Fitting an antibody to a DUF4176 protein

The surface covered by this antibody centres on a loop carrying two glutamates, a glycine, a leucine, a glutamine and a lysine. Nearby strands and loops add both nonpolar and charged side chains, and the patch extends to the C-terminus. It belongs to a DUF4176 domain-containing protein from Lactobacillales. All the structures and binding outcomes here were computed, and none was measured in an assay.

Target sequence: MVESKQLLPLGSIVLLEEGLQKLIIVGRGAIYRDQVTQEEVFADYMGAIYPIGVNPETTIFFQNENIDRVIFRGFSDEEEERFMEVYGKWEQELTISKKRPE

Starting antibody Fv: VH: EVQLQQSGPELVKPGASVKVSCKASGYTFTNYNIYWVKQSHGKSLEWIGYINSNSGDTSYNQKFKGKATLTVDKSSSTAFMHLNSLTSEDSAVYYCARVPNRILSAMKYWGQGTSVTVSS VL: DIVLTQSPASLAVSLGQRATISCKASQSVEILGTNALNWYQQKPGQPPKLLIYAASFRASAIPARFSGSGSGTDFTLNIHPVQEEDAATYYCQQLKEEPYTFGGGTKLEIK

Modelled complex:
């Protein structure tokens, strides 16, 4: 049985395991090249430090597994629901590996 | 798996120098700072400072400025701590630990420690 | 520097009882509503092991008998029920500002 994936909406605020700073989710399904393996990988989320926002030096990529606590769940309407259906199909068809949680 | 493998025990004379290594594996070295911590026998822990493994930028506890120098070699994923002009007060176990360099985080992943003993 | 004062310096607790360890900071360790205070366990010959981060959140794989509480300058680590493997020294650490100082430690013995 294939488990369905649930991502938090954009604008959700979380704490990562061991992390002391709240992150706001500003992107999902980020694709990048792993520096060690030189392979393309993807991460579930791109986050920025709340309340500062996007800053290239402090933006962080992370996975569902890295989240310890959801402080605020972001806005969700029918557009989010449709997006998650499309995202689920896209992710299942990807030929690149998900980056393991660090 | 995330590992920080530190160099072996050092027995040295007063006035000498020592270089402790901390070799990282199992993660993207340049995404993390390496923190260094001193623990004298039977005493609490003292934060020495950190080095950003990507930029090489450092920050030191003022108590250790002039005593400790932190460096990295990105090609070997290894951090180093150089201790100079050793005295008996420098005898301790020294730990490295990795911490994400983009977000303030607790110290979850530690090396096994390096014992430095300074004796005449 | 922020000074962290732990009390007691040592305690002996019967198996199954509650151990309570205090950490008091010389100034607030709060950053934007989050308490930058961590707890570590250390057994002889081992590096410290993270137990609690941000005052109250258990690190991965840490048993529920460990709990942290407090805010601002006053923090508490509770261990209940105490088990034999909990004999160790416990340290608090602040990450509010450099140097990231530790408390003096509290040695827990099982009587």

Antibody residues carry H: for the heavy chain or L: for the light chain, and target residues have no prefix. Numbering is sequential along each chain and follows no antibody scheme.

In the starting model, CDR-H3 ran along the target's E17 to K22 loop. H:L104 and H:A106 formed backbone hydrogen bonds with L20 and E18, respectively, and H:K108 made a salt bridge with E18. The light chain touched both this loop and the strands, while CDR-H1 reached the terminal E102. A script chose the mutations, making each variant from the best design so far, the incumbent.

The first variant, H:Y32V in CDR-H1, was expected to reduce affinity. The tyrosine had formed a hydrogen bond with E102, which valine's short, nonpolar side chain cannot do. That loss is a plausible cause, though the variant could not be placed reliably on the target. The starting design remained the incumbent.

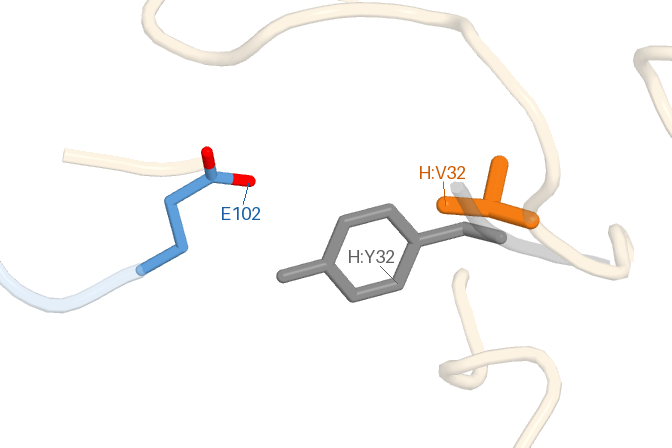
H:Y32V laid onto the earlier design's pose beside E102, with the old side chain in gray, the new one in orange and the target in blue. Here and below, any dashes link polar atoms that lie close in one sampled model; only those that persist from model to model count as bonds in the text.

With H:L104S in CDR-H3, predicted affinity decreased sharply. The leucine had rested against L20 and Q21 while its backbone hydrogen-bonded to both. No trustworthy binding geometry emerged for serine. It has the same backbone groups but much less side chain, so lost packing is the likelier explanation.

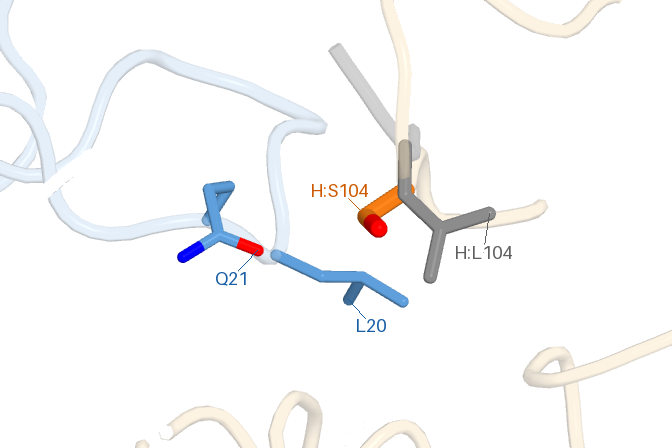
H:L104S beside target residues L20 and Q21.

The CDR-L1 mutation L:T34D was expected to enhance affinity. Threonine had only grazed L20, whereas aspartate lay against Q21 and K22, hydrogen-bonded to the K22 backbone and formed a salt bridge with its side chain. Pairing with that positive charge probably drove the gain. Elsewhere, L:A54 met L20, L:F57 reached I71 and the L:R58 backbone bonded to R69, while H:L104 let go of Q21. This variant became the incumbent.

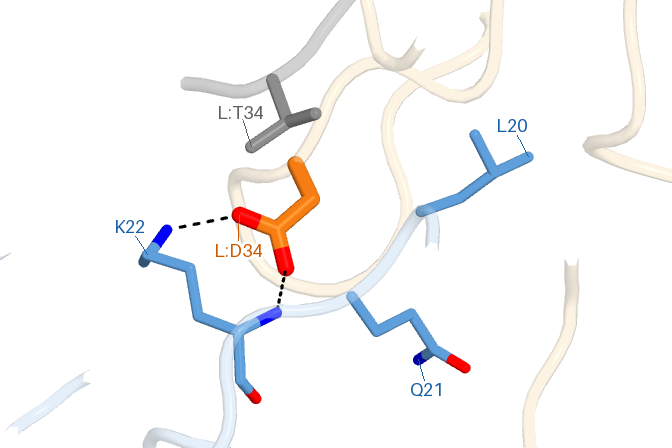
L:T34D with target residues L20, Q21 and K22.

At the same position, L:D34V brought a large decrease in predicted affinity. Valine can reproduce neither the salt bridge nor aspartate's side-chain hydrogen bonding at K22. The modelled complex was too uncertain to interpret, but the outcome supported a role for those polar contacts, and aspartate stayed.

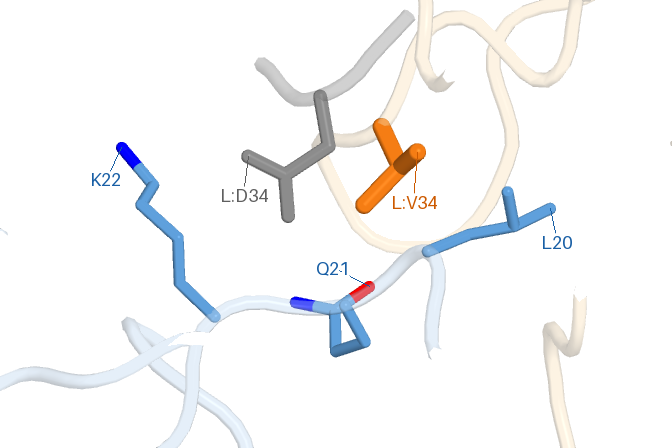
L:D34V with target residues L20, Q21 and K22.

H:R102K in CDR-H3 was expected to reduce affinity. In the incumbent, arginine leaned on I60 and hydrogen-bonded to the F61 backbone. Lysine kept the charge but only skimmed T59 and I60, suggesting that arginine's longer reach and broader hydrogen-bonding group mattered.

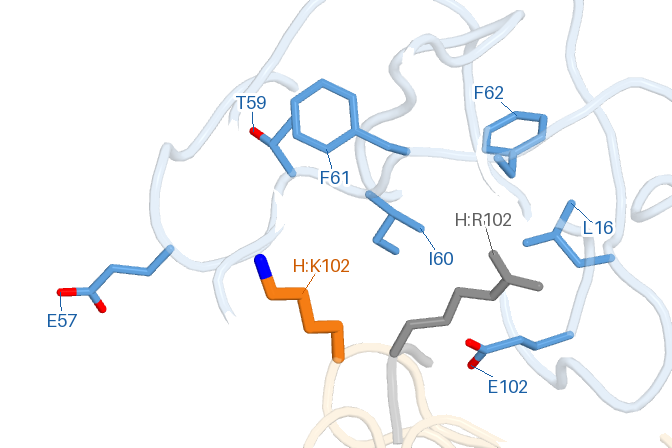
H:R102K among target residues including T59, I60, F61 and E102.

The next variant combined H:S105D in CDR-H3 with L:F57P in CDR-L2, and predicted affinity decreased. Serine had sat at the fringe of E18, G19 and L20, and aspartate pressed against E18, another acid. Proline kept phenylalanine's contacts with L15 and R69 but lost I71. CDR-H1 gained contacts, while H:R102 lost its bond to F61. Charge repulsion or reduced packing could have been responsible, but neither mutation was tested alone.

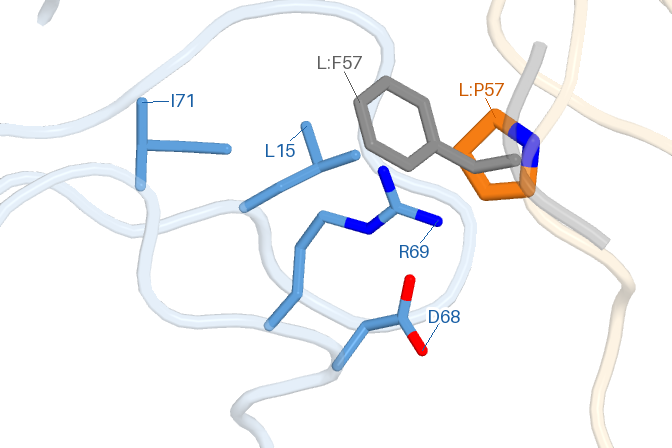
L:F57P with target residues L15, D68, R69 and I71.

L:Y53N, in the framework just before CDR-L2, was expected to reduce affinity greatly. Tyrosine had lain across E18, G19 and L20 and hydrogen-bonded to D68, linking the central loop to a strand. Asparagine is probably too short to do both jobs, although its contacts could not be modelled with confidence.

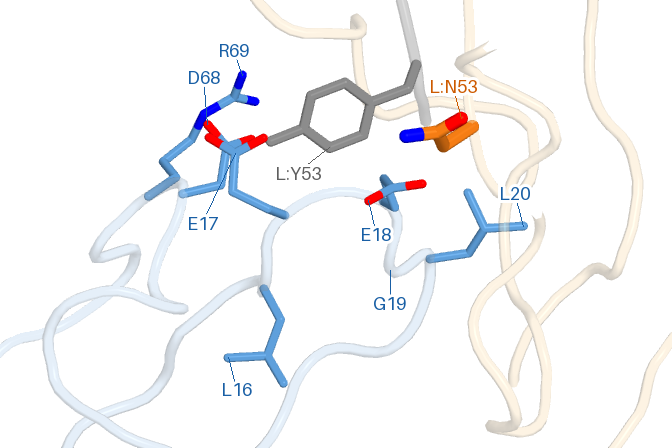
L:Y53N beside target residues L16 to L20, D68 and R69.

After H:T30A in CDR-H1, predicted affinity increased. Threonine had scarcely reached V36, but alanine settled against it, and the H:T28 backbone gained a hydrogen bond to E102. A nonpolar side chain may suit the valine better than one bearing a hydroxyl. The mutation joined L:T34D in the incumbent.

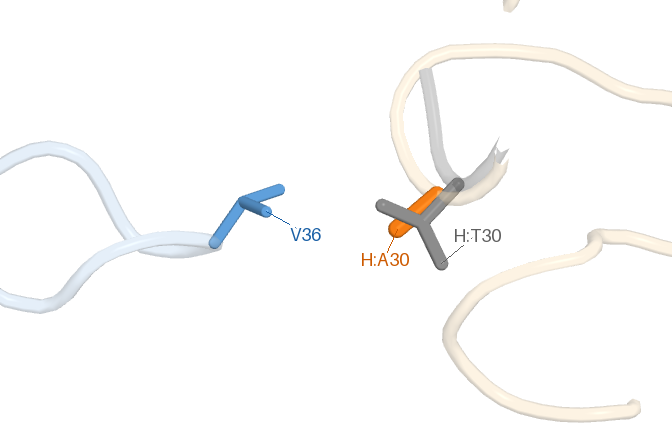
H:T30A next to target residue V36.

Mutating adjacent CDR-H3 residues with H:I103F and H:L104F decreased predicted affinity steeply. Isoleucine had touched Q21, L23, I49 and I60, and its replacement shifted to I49, T58 and I60. H:F104 kept leucine's backbone bond and packing with L20 and added Q21. Contacts grew around E18, but H:A30 left V36, and H:N31 and H:R102 lost hydrogen bonds they had by then formed with E102. The rings may have nudged the heavy chain out of position, though their separate effects are unknown.

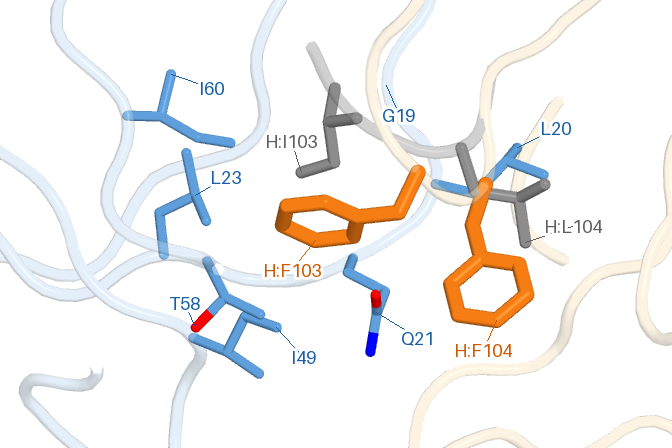
H:I103F and H:L104F among target residues including L20, Q21, I49, T58 and I60.

Another pair at those positions, H:I103Y and H:L104H, was expected to enhance affinity. Tyrosine left isoleucine's partners to lie against L16 and G19 and hydrogen-bond to the E17 backbone. Histidine preserved the backbone bond and packing with L20. H:S105 also bonded to the E18 backbone and L:I31 met Q21, while H:R102 lost I60 and L:Y53 lost L20. Added hydrogen bonding along the loop's backbone could explain the gain, which belongs to the pair together. Both mutations were carried forward.

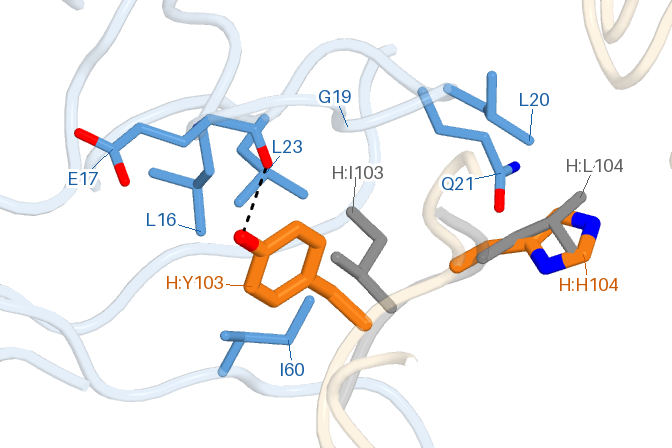
H:I103Y and H:L104H among target residues including L16, E17, G19 and L20.

With L:L32R in CDR-L1, predicted affinity decreased. Leucine had contacted I52, and arginine touched both P51 and I52, so the contacts alone do not explain the result. Placing a charge against these nonpolar residues may have carried a cost.

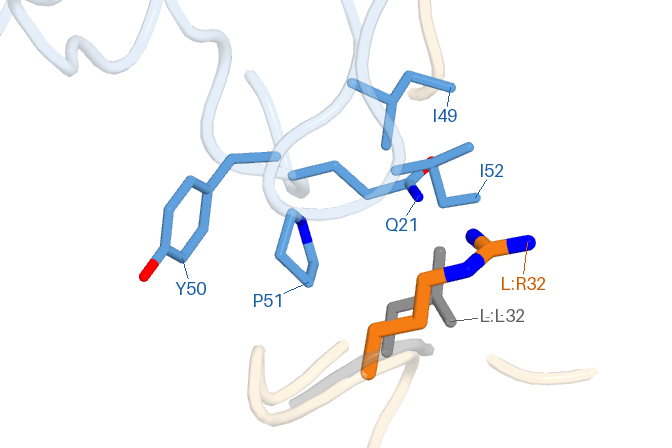
L:L32R near target residues Q21 and I49 to I52.

Together, L:N38M in CDR-L1 and L:A54S in CDR-L2 were expected to reduce affinity. Methionine packed against L20, which asparagine had hardly reached, while serine traded alanine's L20 contact for a hydrogen bond to the G19 backbone. Both new contacts looked chemically reasonable, leaving the cause unclear.

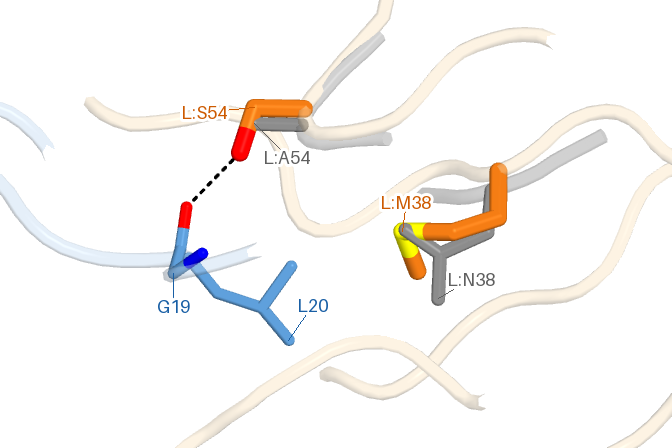
L:A54S and L:N38M with target residues G19 and L20.

H:N54F in CDR-H2 left predicted affinity essentially unchanged. The ring rested on Q35 and V36, where asparagine had made only glancing contact. This extra packing brought no evident benefit, and the incumbent was kept.

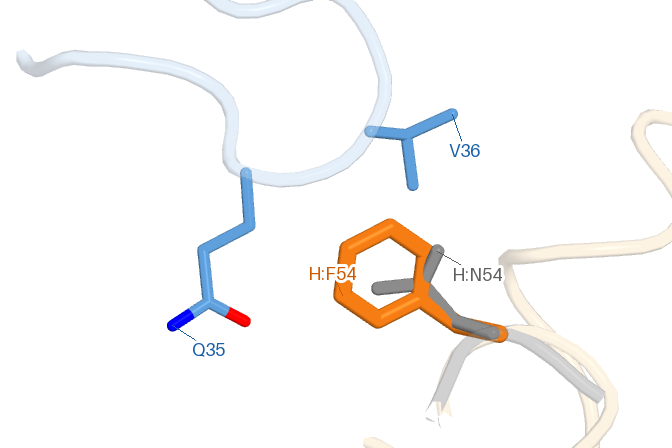
H:N54F beside target residues Q35 and V36.

Combining H:K108R in CDR-H3 with the framework mutation L:Y53D produced a large decrease in predicted affinity. Lysine had formed a salt bridge with E18, and tyrosine had covered E18 and G19 while bonding to D68. The variant gave no dependable structure of the complex. Losing the ring is a likely cause, given L:Y53N, and aspartate could also repel E18 and D68, but arginine may have contributed.

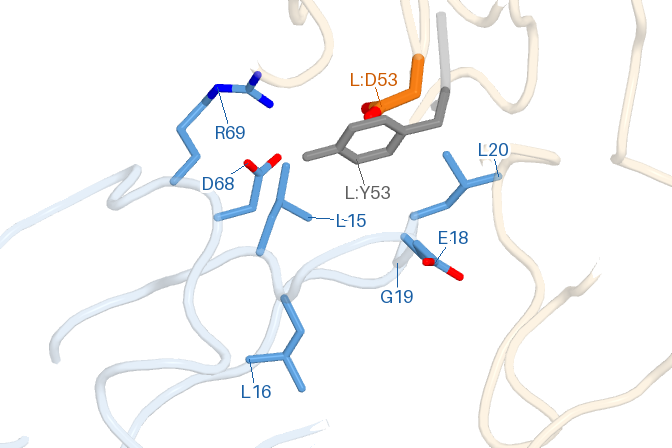
L:Y53D among target residues including E18, G19, L20 and D68.

Back in CDR-H1, H:A30M was expected to leave affinity about the same. Methionine contacted V36 just as alanine had, suggesting that the position had room for a longer nonpolar side chain but gained nothing from it. Alanine stayed.

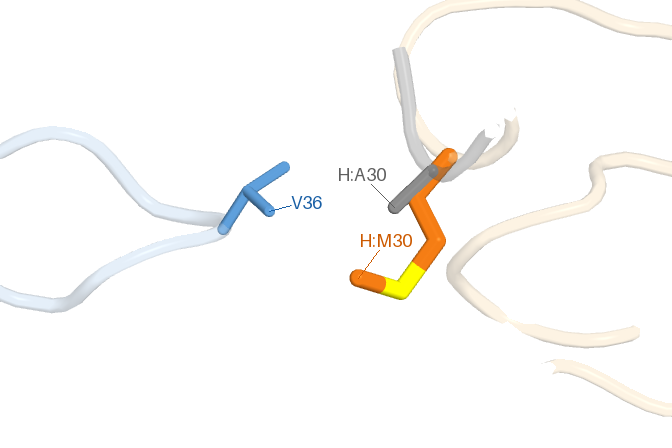
H:A30M next to target residue V36.

With H:A106D in CDR-H3, predicted affinity decreased greatly. Aspartate retained alanine's backbone bond to E18 and added packing with E18 and L20, but brought its negative charge close to the glutamate's. Although H:R98 gained a salt bridge with E18, H:Y103 and H:S105 lost their bonds to the loop's backbone, and H:H104 lost its packing with L20. Repulsion probably disturbed the fit along CDR-H3.

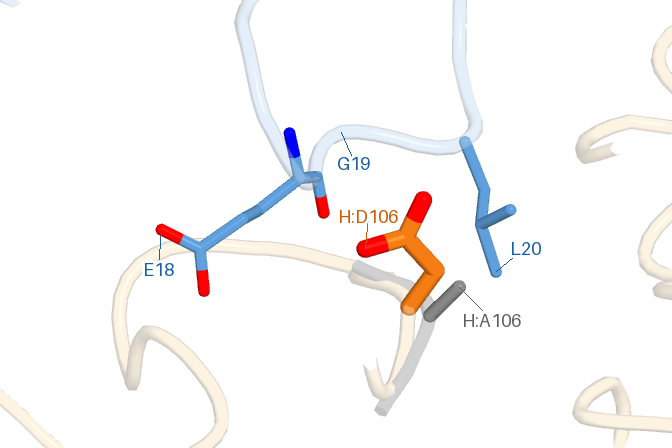
H:A106D with target residues E18, G19 and L20.

The best design overall carried H:T30A, H:I103Y, H:L104H and L:T34D. Its predicted affinity was far higher than the starting antibody's, and its interface was modelled with confidence.

Final sequence: VH: EVQLQQSGPELVKPGASVKVSCKASGYTFANYNIYWVKQSHGKSLEWIGYINSNSGDTSYNQKFKGKATLTVDKSSSTAFMHLNSLTSEDSAVYYCARVPNRYHSAMKYWGQGTSVTVSS VL: DIVLTQSPASLAVSLGQRATISCKASQSVEILGDNALNWYQQKPGQPPKLLIYAASFRASAIPARFSGSGSGTDFTLNIHPVQEEDAATYYCQQLKEEPYTFGGGTKLEIK

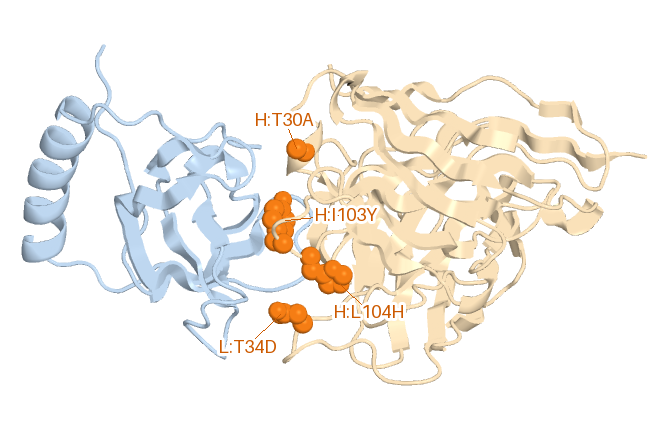
The final complex, with the target in pale blue, the antibody in pale orange and the side chains that differ from the start as orange spheres.

For this target, the predictions favor a binder that follows the backbone of the E17 to K22 loop and complements its charges, with lysine at H:108 facing E18 and aspartate at L:34 facing K22. Along the loop, they favor tyrosine at H:103 paired with histidine at H:104, and a small, uncharged residue such as alanine at H:106. Tyrosine at L:53, a framework position, appears central because it spans the loop and D68.

Around that core, the predictions prefer arginine to lysine at H:102, tyrosine at H:32 near E102, and nonpolar side chains at H:30 against V36 and L:32 against I52. Phenylalanine at L:57 covers L15, R69 and I71, although its contribution was never isolated.

They disfavor acidic side chains close to E18, valine at L:34, small polar replacements at L:53 or H:104, and phenylalanines at H:103 and H:104 together. Extra bulk near V36 offered no predicted advantage, so a larger side chain is not in itself a reason to expect tighter binding.